# Minibinder mutations against a Desulfuromusa UPF0251 protein

The binder covers a mostly helical surface of a predicted DNA-binding protein of the UPF0251 family from Desulfuromusa. Leucines and isoleucines form a hydrophobic patch on one side, while charged and polar residues around a short loop make up the other.

Target sequence: MSPRPRKPRKCCPSRRPADHMFKPAGTPVSKLQVVELEADELEALSLCDRDAMTQAEAGEQMEVSRGTVQRLVTSGRKKIIEALLSGHVLVIKPHD

Starting binder, 83 residues: SDEEILEFAKKLIEILKKLIKRAREEKKNGKSPEEIFVNLVTGLLILSAKFDKLDDLSEKNEEAKKLRKEKKKLMKKAWRIIS

In silico complex, binder last:
């Protein structure tokens, strides 16, 4: 992940790139806990939960085992739900 | 059992339909986009996790394949609400 899609552009003095951070509106970043979502977790979620692939199909595309996909989506779902319900900041870590 | 998985999946599909209907009504009634996003995405991710057994069964069961196709259509419709 690197190009600037329709996501918000970096505009604050944050140590993290603004393009990889999503936060609740109306709450200062200094008061928010951070949840870090790994790039492969996001990819697995996009294939399985957004695009509705089976975990086996996603595994073929990502070149990992089905079991690895299961662990990635389970972890990613938990992280996103935690952030949304608890008002945490989601930070998407780059590949590499 | 397979029959228990199919029965549960039918209930999950009805819940998914209600989630979509609620999100559309909230949007029509002017609820904030952030609140709609939080409620819908949380519900979609919870439902996705509960559909895993249906997805597995659909590789070998024709009724499960039909239900998975309906789930896939509804999930795509739901994600478009907040696209």
């Amino acid at each position: 992940m690197s190009p600037r899609p329709r996501k918000p552009r970096k505009c604050c003095p944050s140590r993290r790139p603004a393009d990889h951070m999503f936060k609740p509106a109306g709450t200062p970043v200094s008061k928010l806990q951070v949840v870090e979502l790994e790039a492969d977790e996001l990819e697995a979620l996009s294939l399985c939960d957004r695009d509705a692939m089976t975990q086996a199909e996603a595994g073929e595309q990502m070149e990992v085992s089905r079991g690895t996909v299961q662990r990635l989506v389970t972890s990613g779902r938990k992280k996103i739900i935690e952030a949304l319900l608890s008002g945490h900041v989601l930070v998407i870590k780059p590949h590499d | 059992s397979d029959e228990e998985i199919l029965e549960f999946a039918k209930k999950l599909i009805e819940i998914l339909k209600k989630l979509i209907k609620r999100a559309r009504e909230e949007k029509k009634n002017g609820k904030s986009p952030e609140e709609i996003f939080v409620n819908l995405v949380t519900g979609l991710l919870i439902l996705s996790a509960k559909f895993d057994k249906l997805d597995d069964l659909s590789e070998k069961n024709e009724e499960a394949k039909k239900l998975r196709k309906e789930k896939k259509k509804l999930m795509k419709k739901a994600w478009r609400i907040i696209s």

On binder helix 2, V38, V41 and T42 cover target L84 and L85, and L45 lies against target D49, R77, I80 and I81. Binder D52 and D56 pair with target R77 and R66, respectively. Helix 3 places R68, K72 and W79 along the target stretch from D49 to E57.

All structures and binding outcomes here are computed predictions, not measurements. Each mutant is made from and compared with the reference, the best design up to that point. Residues belong to the binder unless labelled as the target's.

## D52->E

D52 on helix 2 forms a salt bridge with target R77. With glutamate there, predicted affinity rises, and the mutant becomes the reference. E52 keeps the bridge and adds hydrogen bonds to target Q55 and Q70, probably because one more methylene brings them within reach.

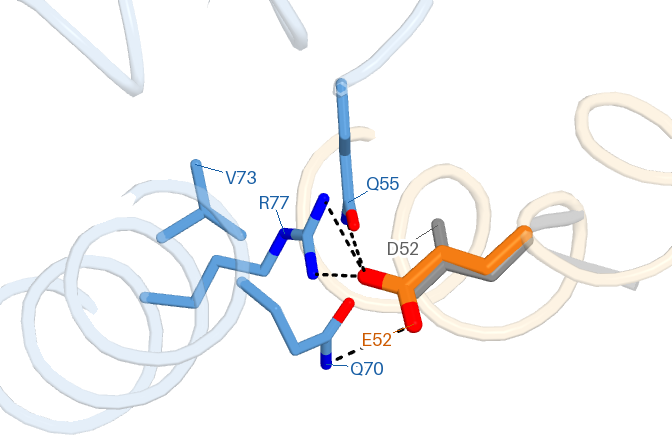
D52->E beside target Q55, Q70 and R77, with the old side chain gray, the new one orange and target residues blue. These views use one predicted model apiece and draw its polar contacts as dashes; the discussion ignores those that don't recur across predictions.

## F37->M and A49->Y

On helix 2, F37 rests against target F22 and L84, and A49 against target R77. Predicted affinity falls sharply, so the reference stands. M37 only grazes target L84, and Y49 makes little contact with target R77. The tyrosine may be too bulky to sit where alanine does, though this pair cannot separate the two effects.

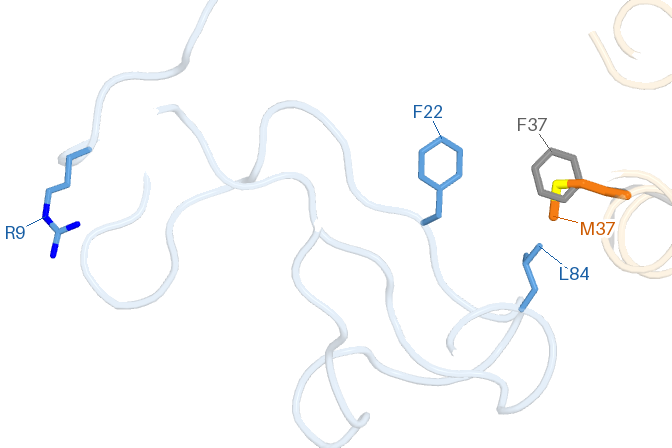
F37->M with target R9, F22 and L84.

## E34->L and T42->Q

E34 skims target loop residues P24 and A25, while T42, further along helix 2, meets target I81 and L85. The pair is predicted to be severely damaging and is dropped. The model finds no reliable placement for the binder. A long polar glutamine plausibly suits the hydrophobic patch poorly, but E34->L may contribute.

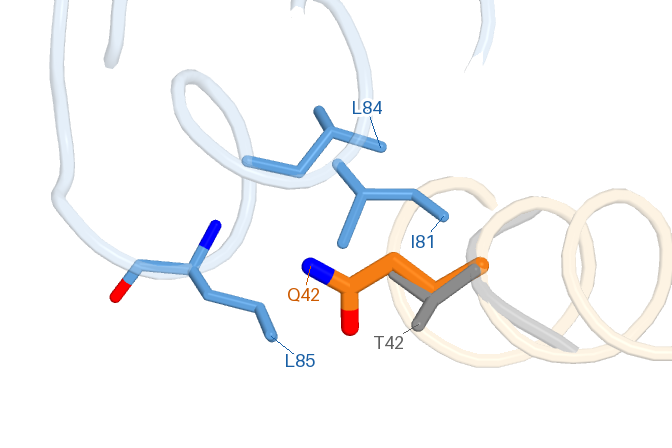
T42->Q, overlaid on the reference pose, with target I81, L84 and L85.

## I82->V

Near the end of helix 3, I82 lightly touches target R9. Valine is predicted to be tolerated, and the reference stays. V82 has no stable target contact, while E59 gains a salt bridge to target R66 with no net benefit. Position 82 appears peripheral.

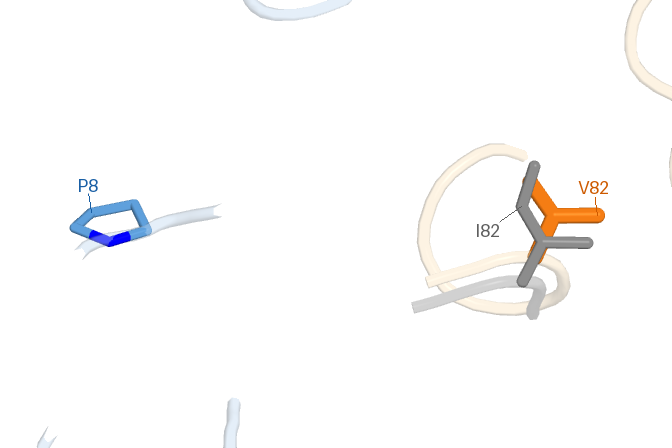
I82->V near target P8.

## L45->I and I46->F

In the middle of helix 2, L45 contacts target D49, R77, I80 and I81, and I46 brushes target I81. Predicted affinity falls steeply, and neither mutation is kept. I45 loses target D49 but holds its other partners, and F46 makes no lasting contact. Branching closer to the backbone may spoil the fit at 45, although the new ring could also be responsible.

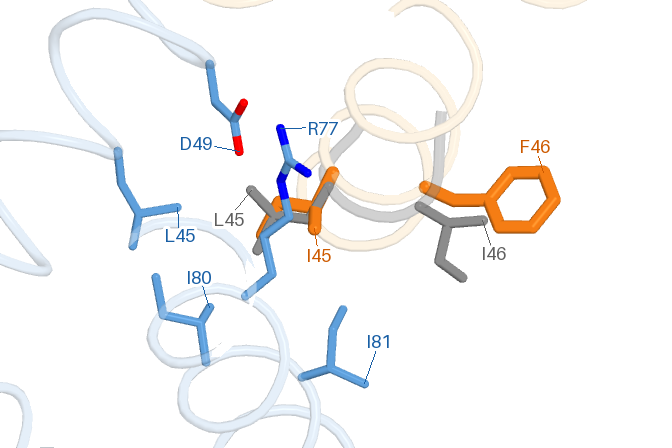
L45->I and I46->F with target D49, R77, I80 and I81.

## T42->Q and E52->T

T42 sits on target I81 and L85, and E52 bonds with target Q55, Q70 and R77. Changing both brings a large fall in predicted affinity, leaving the reference in place. Once more, a mutant carrying Q42 cannot be placed with confidence. That casts suspicion on the glutamine, but threonine is also probably too short for the partners of E52.

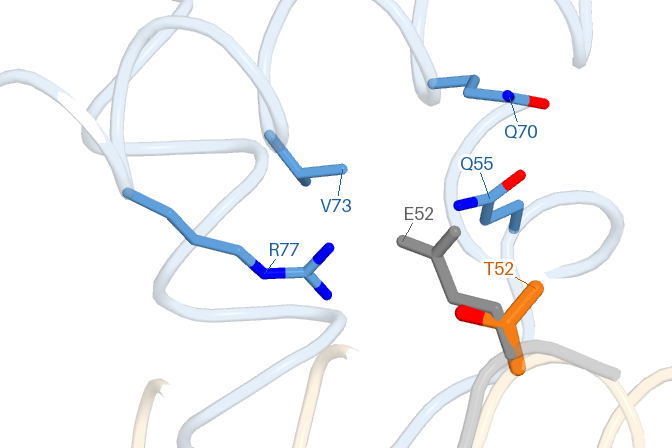
E52->T with target Q55, Q70 and R77.

## T42->V and S48->G

T42 contacts target I81 and L85, and S48 on the same helix leans on target D49. This pair is predicted to be advantageous and joins the reference. V42 lies against target L84 and L85, while G48 only skirts target D49 and R77. Valine keeps threonine's shape but replaces its hydroxyl with a methyl, which likely suits the leucines. The glycine's share of the gain is unknown.

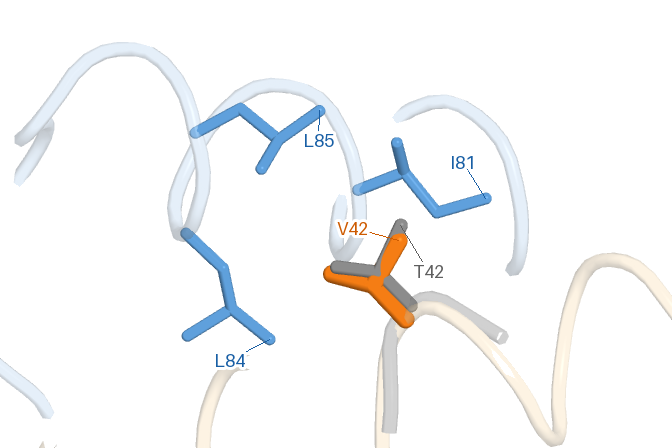
T42->V with target I81, L84 and L85.

## I5->L and M75->I

I5 on helix 1 has no regular target partner, and M75 on helix 3 rests on target D49. Predicted affinity rises, so both mutations carry forward. L5 stays off the interface, and I75 lightly touches target D49, R50 and A52. Elsewhere, D55 gains contact with target T54 and F37 loses target F22. These shifts do not clearly explain the gain.

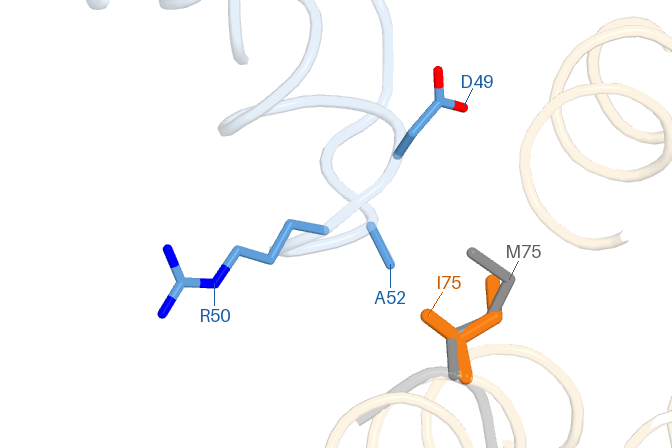
M75->I with target D49, R50 and A52.

## F37->M and I46->T

F37 now only grazes target L84, as I46 does target I81. Predicted affinity holds about level, and the reference is unchanged. M37 loses its contact, T46 still brushes target I81, and D55 leaves target T54. Both mutated positions seem to lie at the rim of the interface.

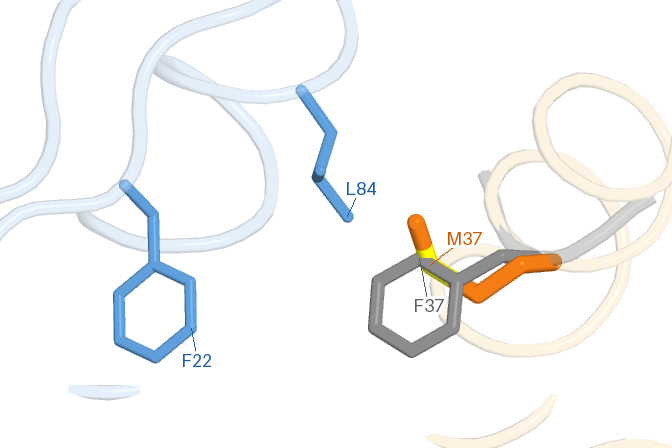
F37->M with target F22 and L84.

## F37->M and E62->P

F37 has its light contact with target L84, and E62, early in helix 3, has no consistent partner. The mutations are predicted to be tolerated but are not adopted. M37 skims target F22, and P62 remains clear of the target. Proline may be acceptable because the first turn of a helix needs no backbone NH donors.

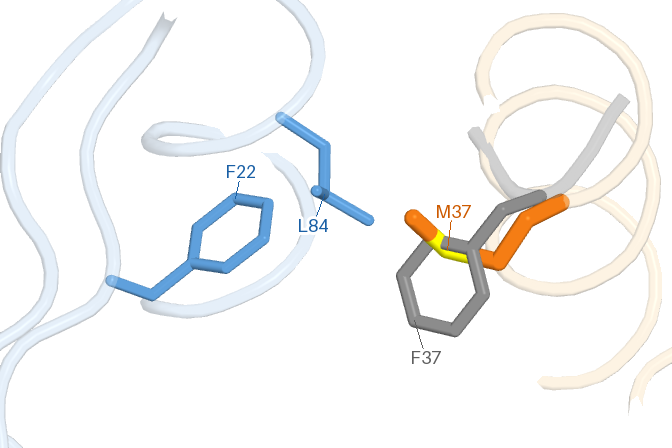
F37->M beside target F22 and L84.

## A49->G and A64->G

A49 sits against target R77, while A64 on helix 3 is off the interface. Predicted affinity falls, and the reference stays. G49 scarcely reaches target R77. E52 gains packing against target Q55, but R68 loses its links to target A52, T54 and E57. Glycines may loosen the helices, and either mutation could account for the loss.

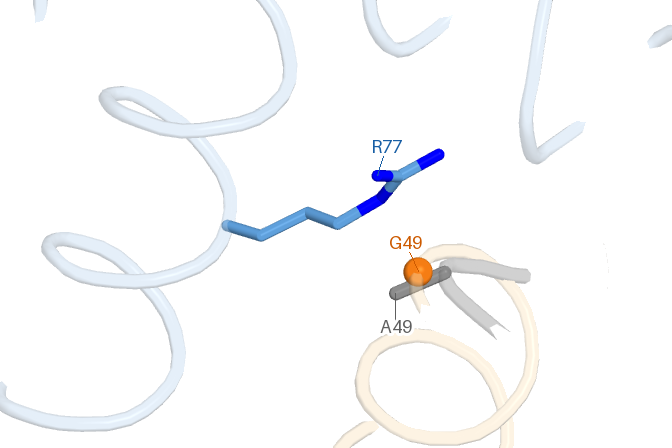
A49->G with target R77.

## E59->I

E59, late in helix 2, makes glancing contact with target A56. Isoleucine is predicted to be damaging and is not kept. I59 has no stable contact, and R68 loses its hydrogen bond to the backbone of target A52. The cost may therefore be indirect, through the positioning of R68.

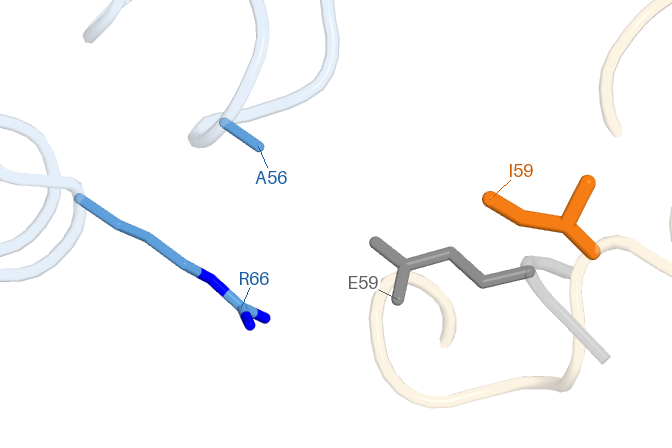
E59->I with target A56 and R66.

## R22->V

R22 on helix 1 makes no sustained contact with the target. Predicted affinity is essentially unchanged, and the reference remains. V22 finds no partner either, as expected of a position away from the binding face.

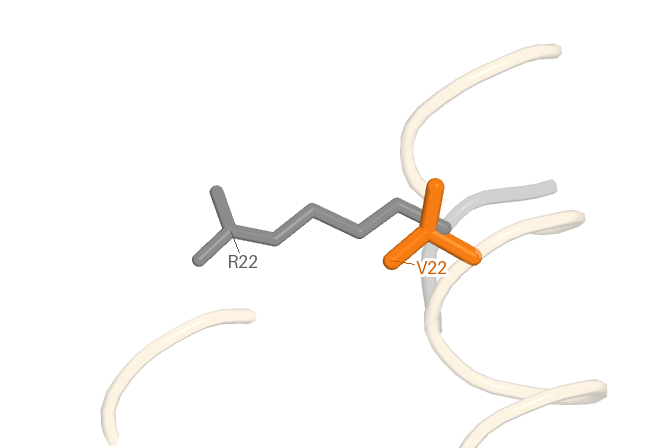
R22->V, with no target residue near enough to draw.

## E59->N and R68->K

E59 brushes target A56. R68 on helix 3 hydrogen-bonds to the backbone of target A52, rests on target T54 and pairs with target E57. The mutant is predicted to be strongly damaging and is discarded. Neither new residue holds a contact, and D56 loses its bridge to target R66. Lysine keeps the charge but probably cannot replace arginine's flat, multi-donor guanidinium group. N59 may add to the loss, since position 59 is itself sensitive.

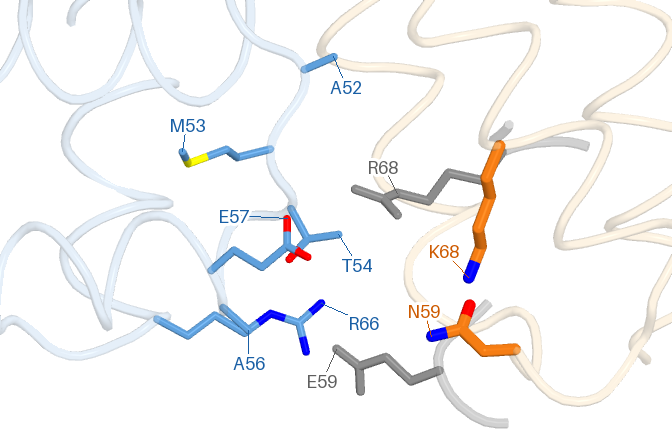
R68->K and E59->N with target A52, T54, A56, E57 and R66.

## V38->I and D56->A

On helix 2, V38 touches target L84 and D56 forms a salt bridge with target R66. Together the mutations are predicted to be tolerated, without displacing the reference. I38 still meets target L84, A56 has no partner, and D55 loses target T54. The bridge appears dispensable, perhaps because water competes for both charges.

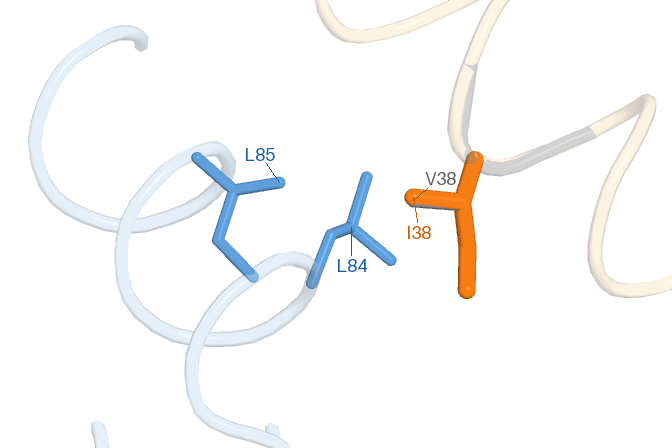
V38->I with target L84 and L85.

## E52->Q and K72->I

E52 engages target Q55, Q70 and R77, and K72 on helix 3 lies on target A52. Predicted affinity stays about the same, so the reference is retained. Q52 keeps only target Q55, through a hydrogen bond and packing, while I72 still covers target A52. D55 and R68 both lose target T54. Length may matter more than charge at 52, unless I72 offsets a loss.

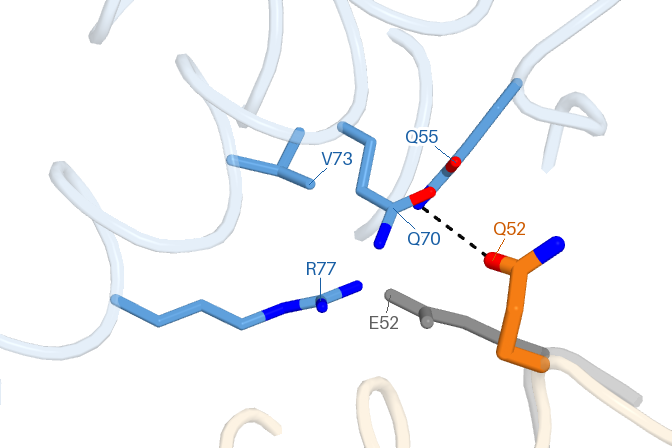
E52->Q with target Q55, Q70 and R77.

## V42->P and L45->A

V42 covers target L84 and L85, and L45 spans target D49, R77, I80 and I81. Predicted affinity falls far below that of the reference, which stands. No dependable bound arrangement emerges. A mid-helix proline likely distorts helix 2, while alanine removes much of its central hydrophobic surface, and either might suffice.

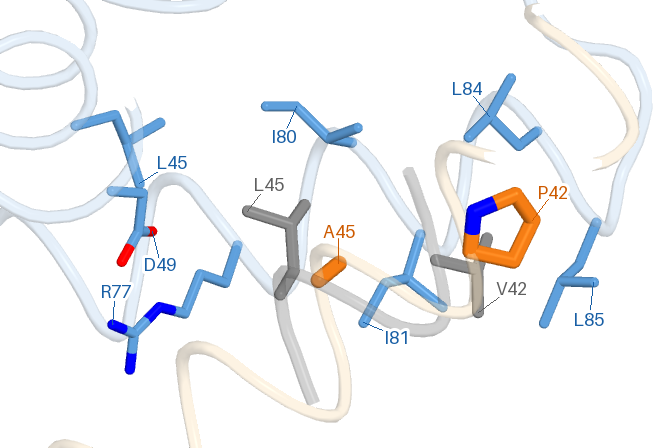
L45->A and V42->P with target D49, R77, I80, I81, L84 and L85.

## A49->L

The methyl of A49 rests against target R77. Leucine is predicted to be highly damaging and is rejected. L49 reaches target T74, R77 and K78, and I46 settles on target I81. New hydrogen bonds join the G48 backbone to target R77 and E52 to target T74. However, V41 loses target L84, and E52 loses its hydrogen bonds to target Q55 and Q70. The bulk probably pushes helix 2 into a poorer position, as tyrosine here may also do.

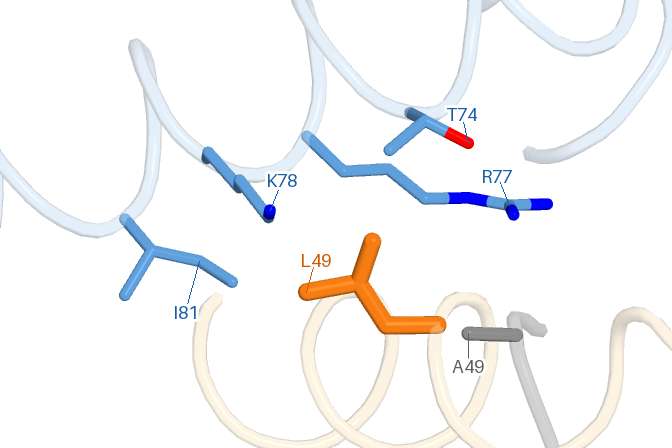
A49->L with target T74, R77, K78 and I81.

## I5->L, T42->V, S48->G, D52->E and M75->I together

The best design carries these five mutations. Its predicted affinity is far above that of the starting binder, and its interface is modelled with confidence.

Final binder: SDEELLEFAKKLIEILKKLIKRAREEKKNGKSPEEIFVNLVVGLLILGAKFEKLDDLSEKNEEAKKLRKEKKKLIKKAWRIIS

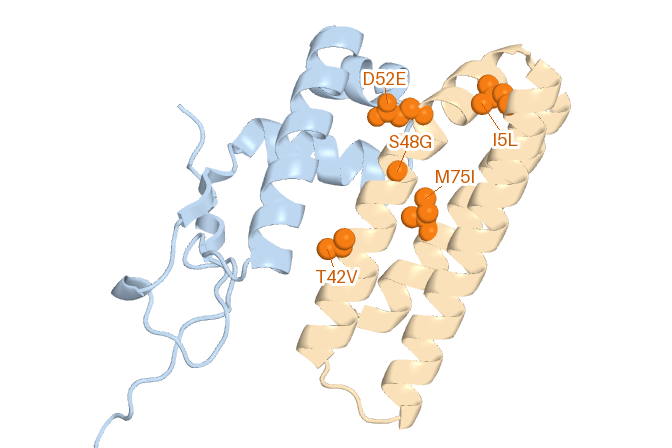
The final complex, with the target pale blue, the binder pale orange and side chains that differ from the start as orange spheres.

## What this target wants

The predictions favor a helix with compact aliphatic side chains at 38, 41 and 42 over target L84 and L85, leucine at 45, and alanine at 49 against target R77. On the polar side, they favor the reach of glutamate, or possibly glutamine, at 52, and arginine at 68 facing target A52, T54 and E57, with E59 retained. W79 contacts target D49 and R50, but like V41 it is untested. Positions 22, 62 and 82 appear to allow change, as do 56 and 72 and, in the later designs, 37.

The predictions argue most directly against bulk at 49, even when it adds contacts, and against isoleucine at 59. On the evidence of paired mutations only, they also disfavor glutamine or proline at 42, isoleucine or alanine at 45, lysine at 68, and glycines at 49 and 64.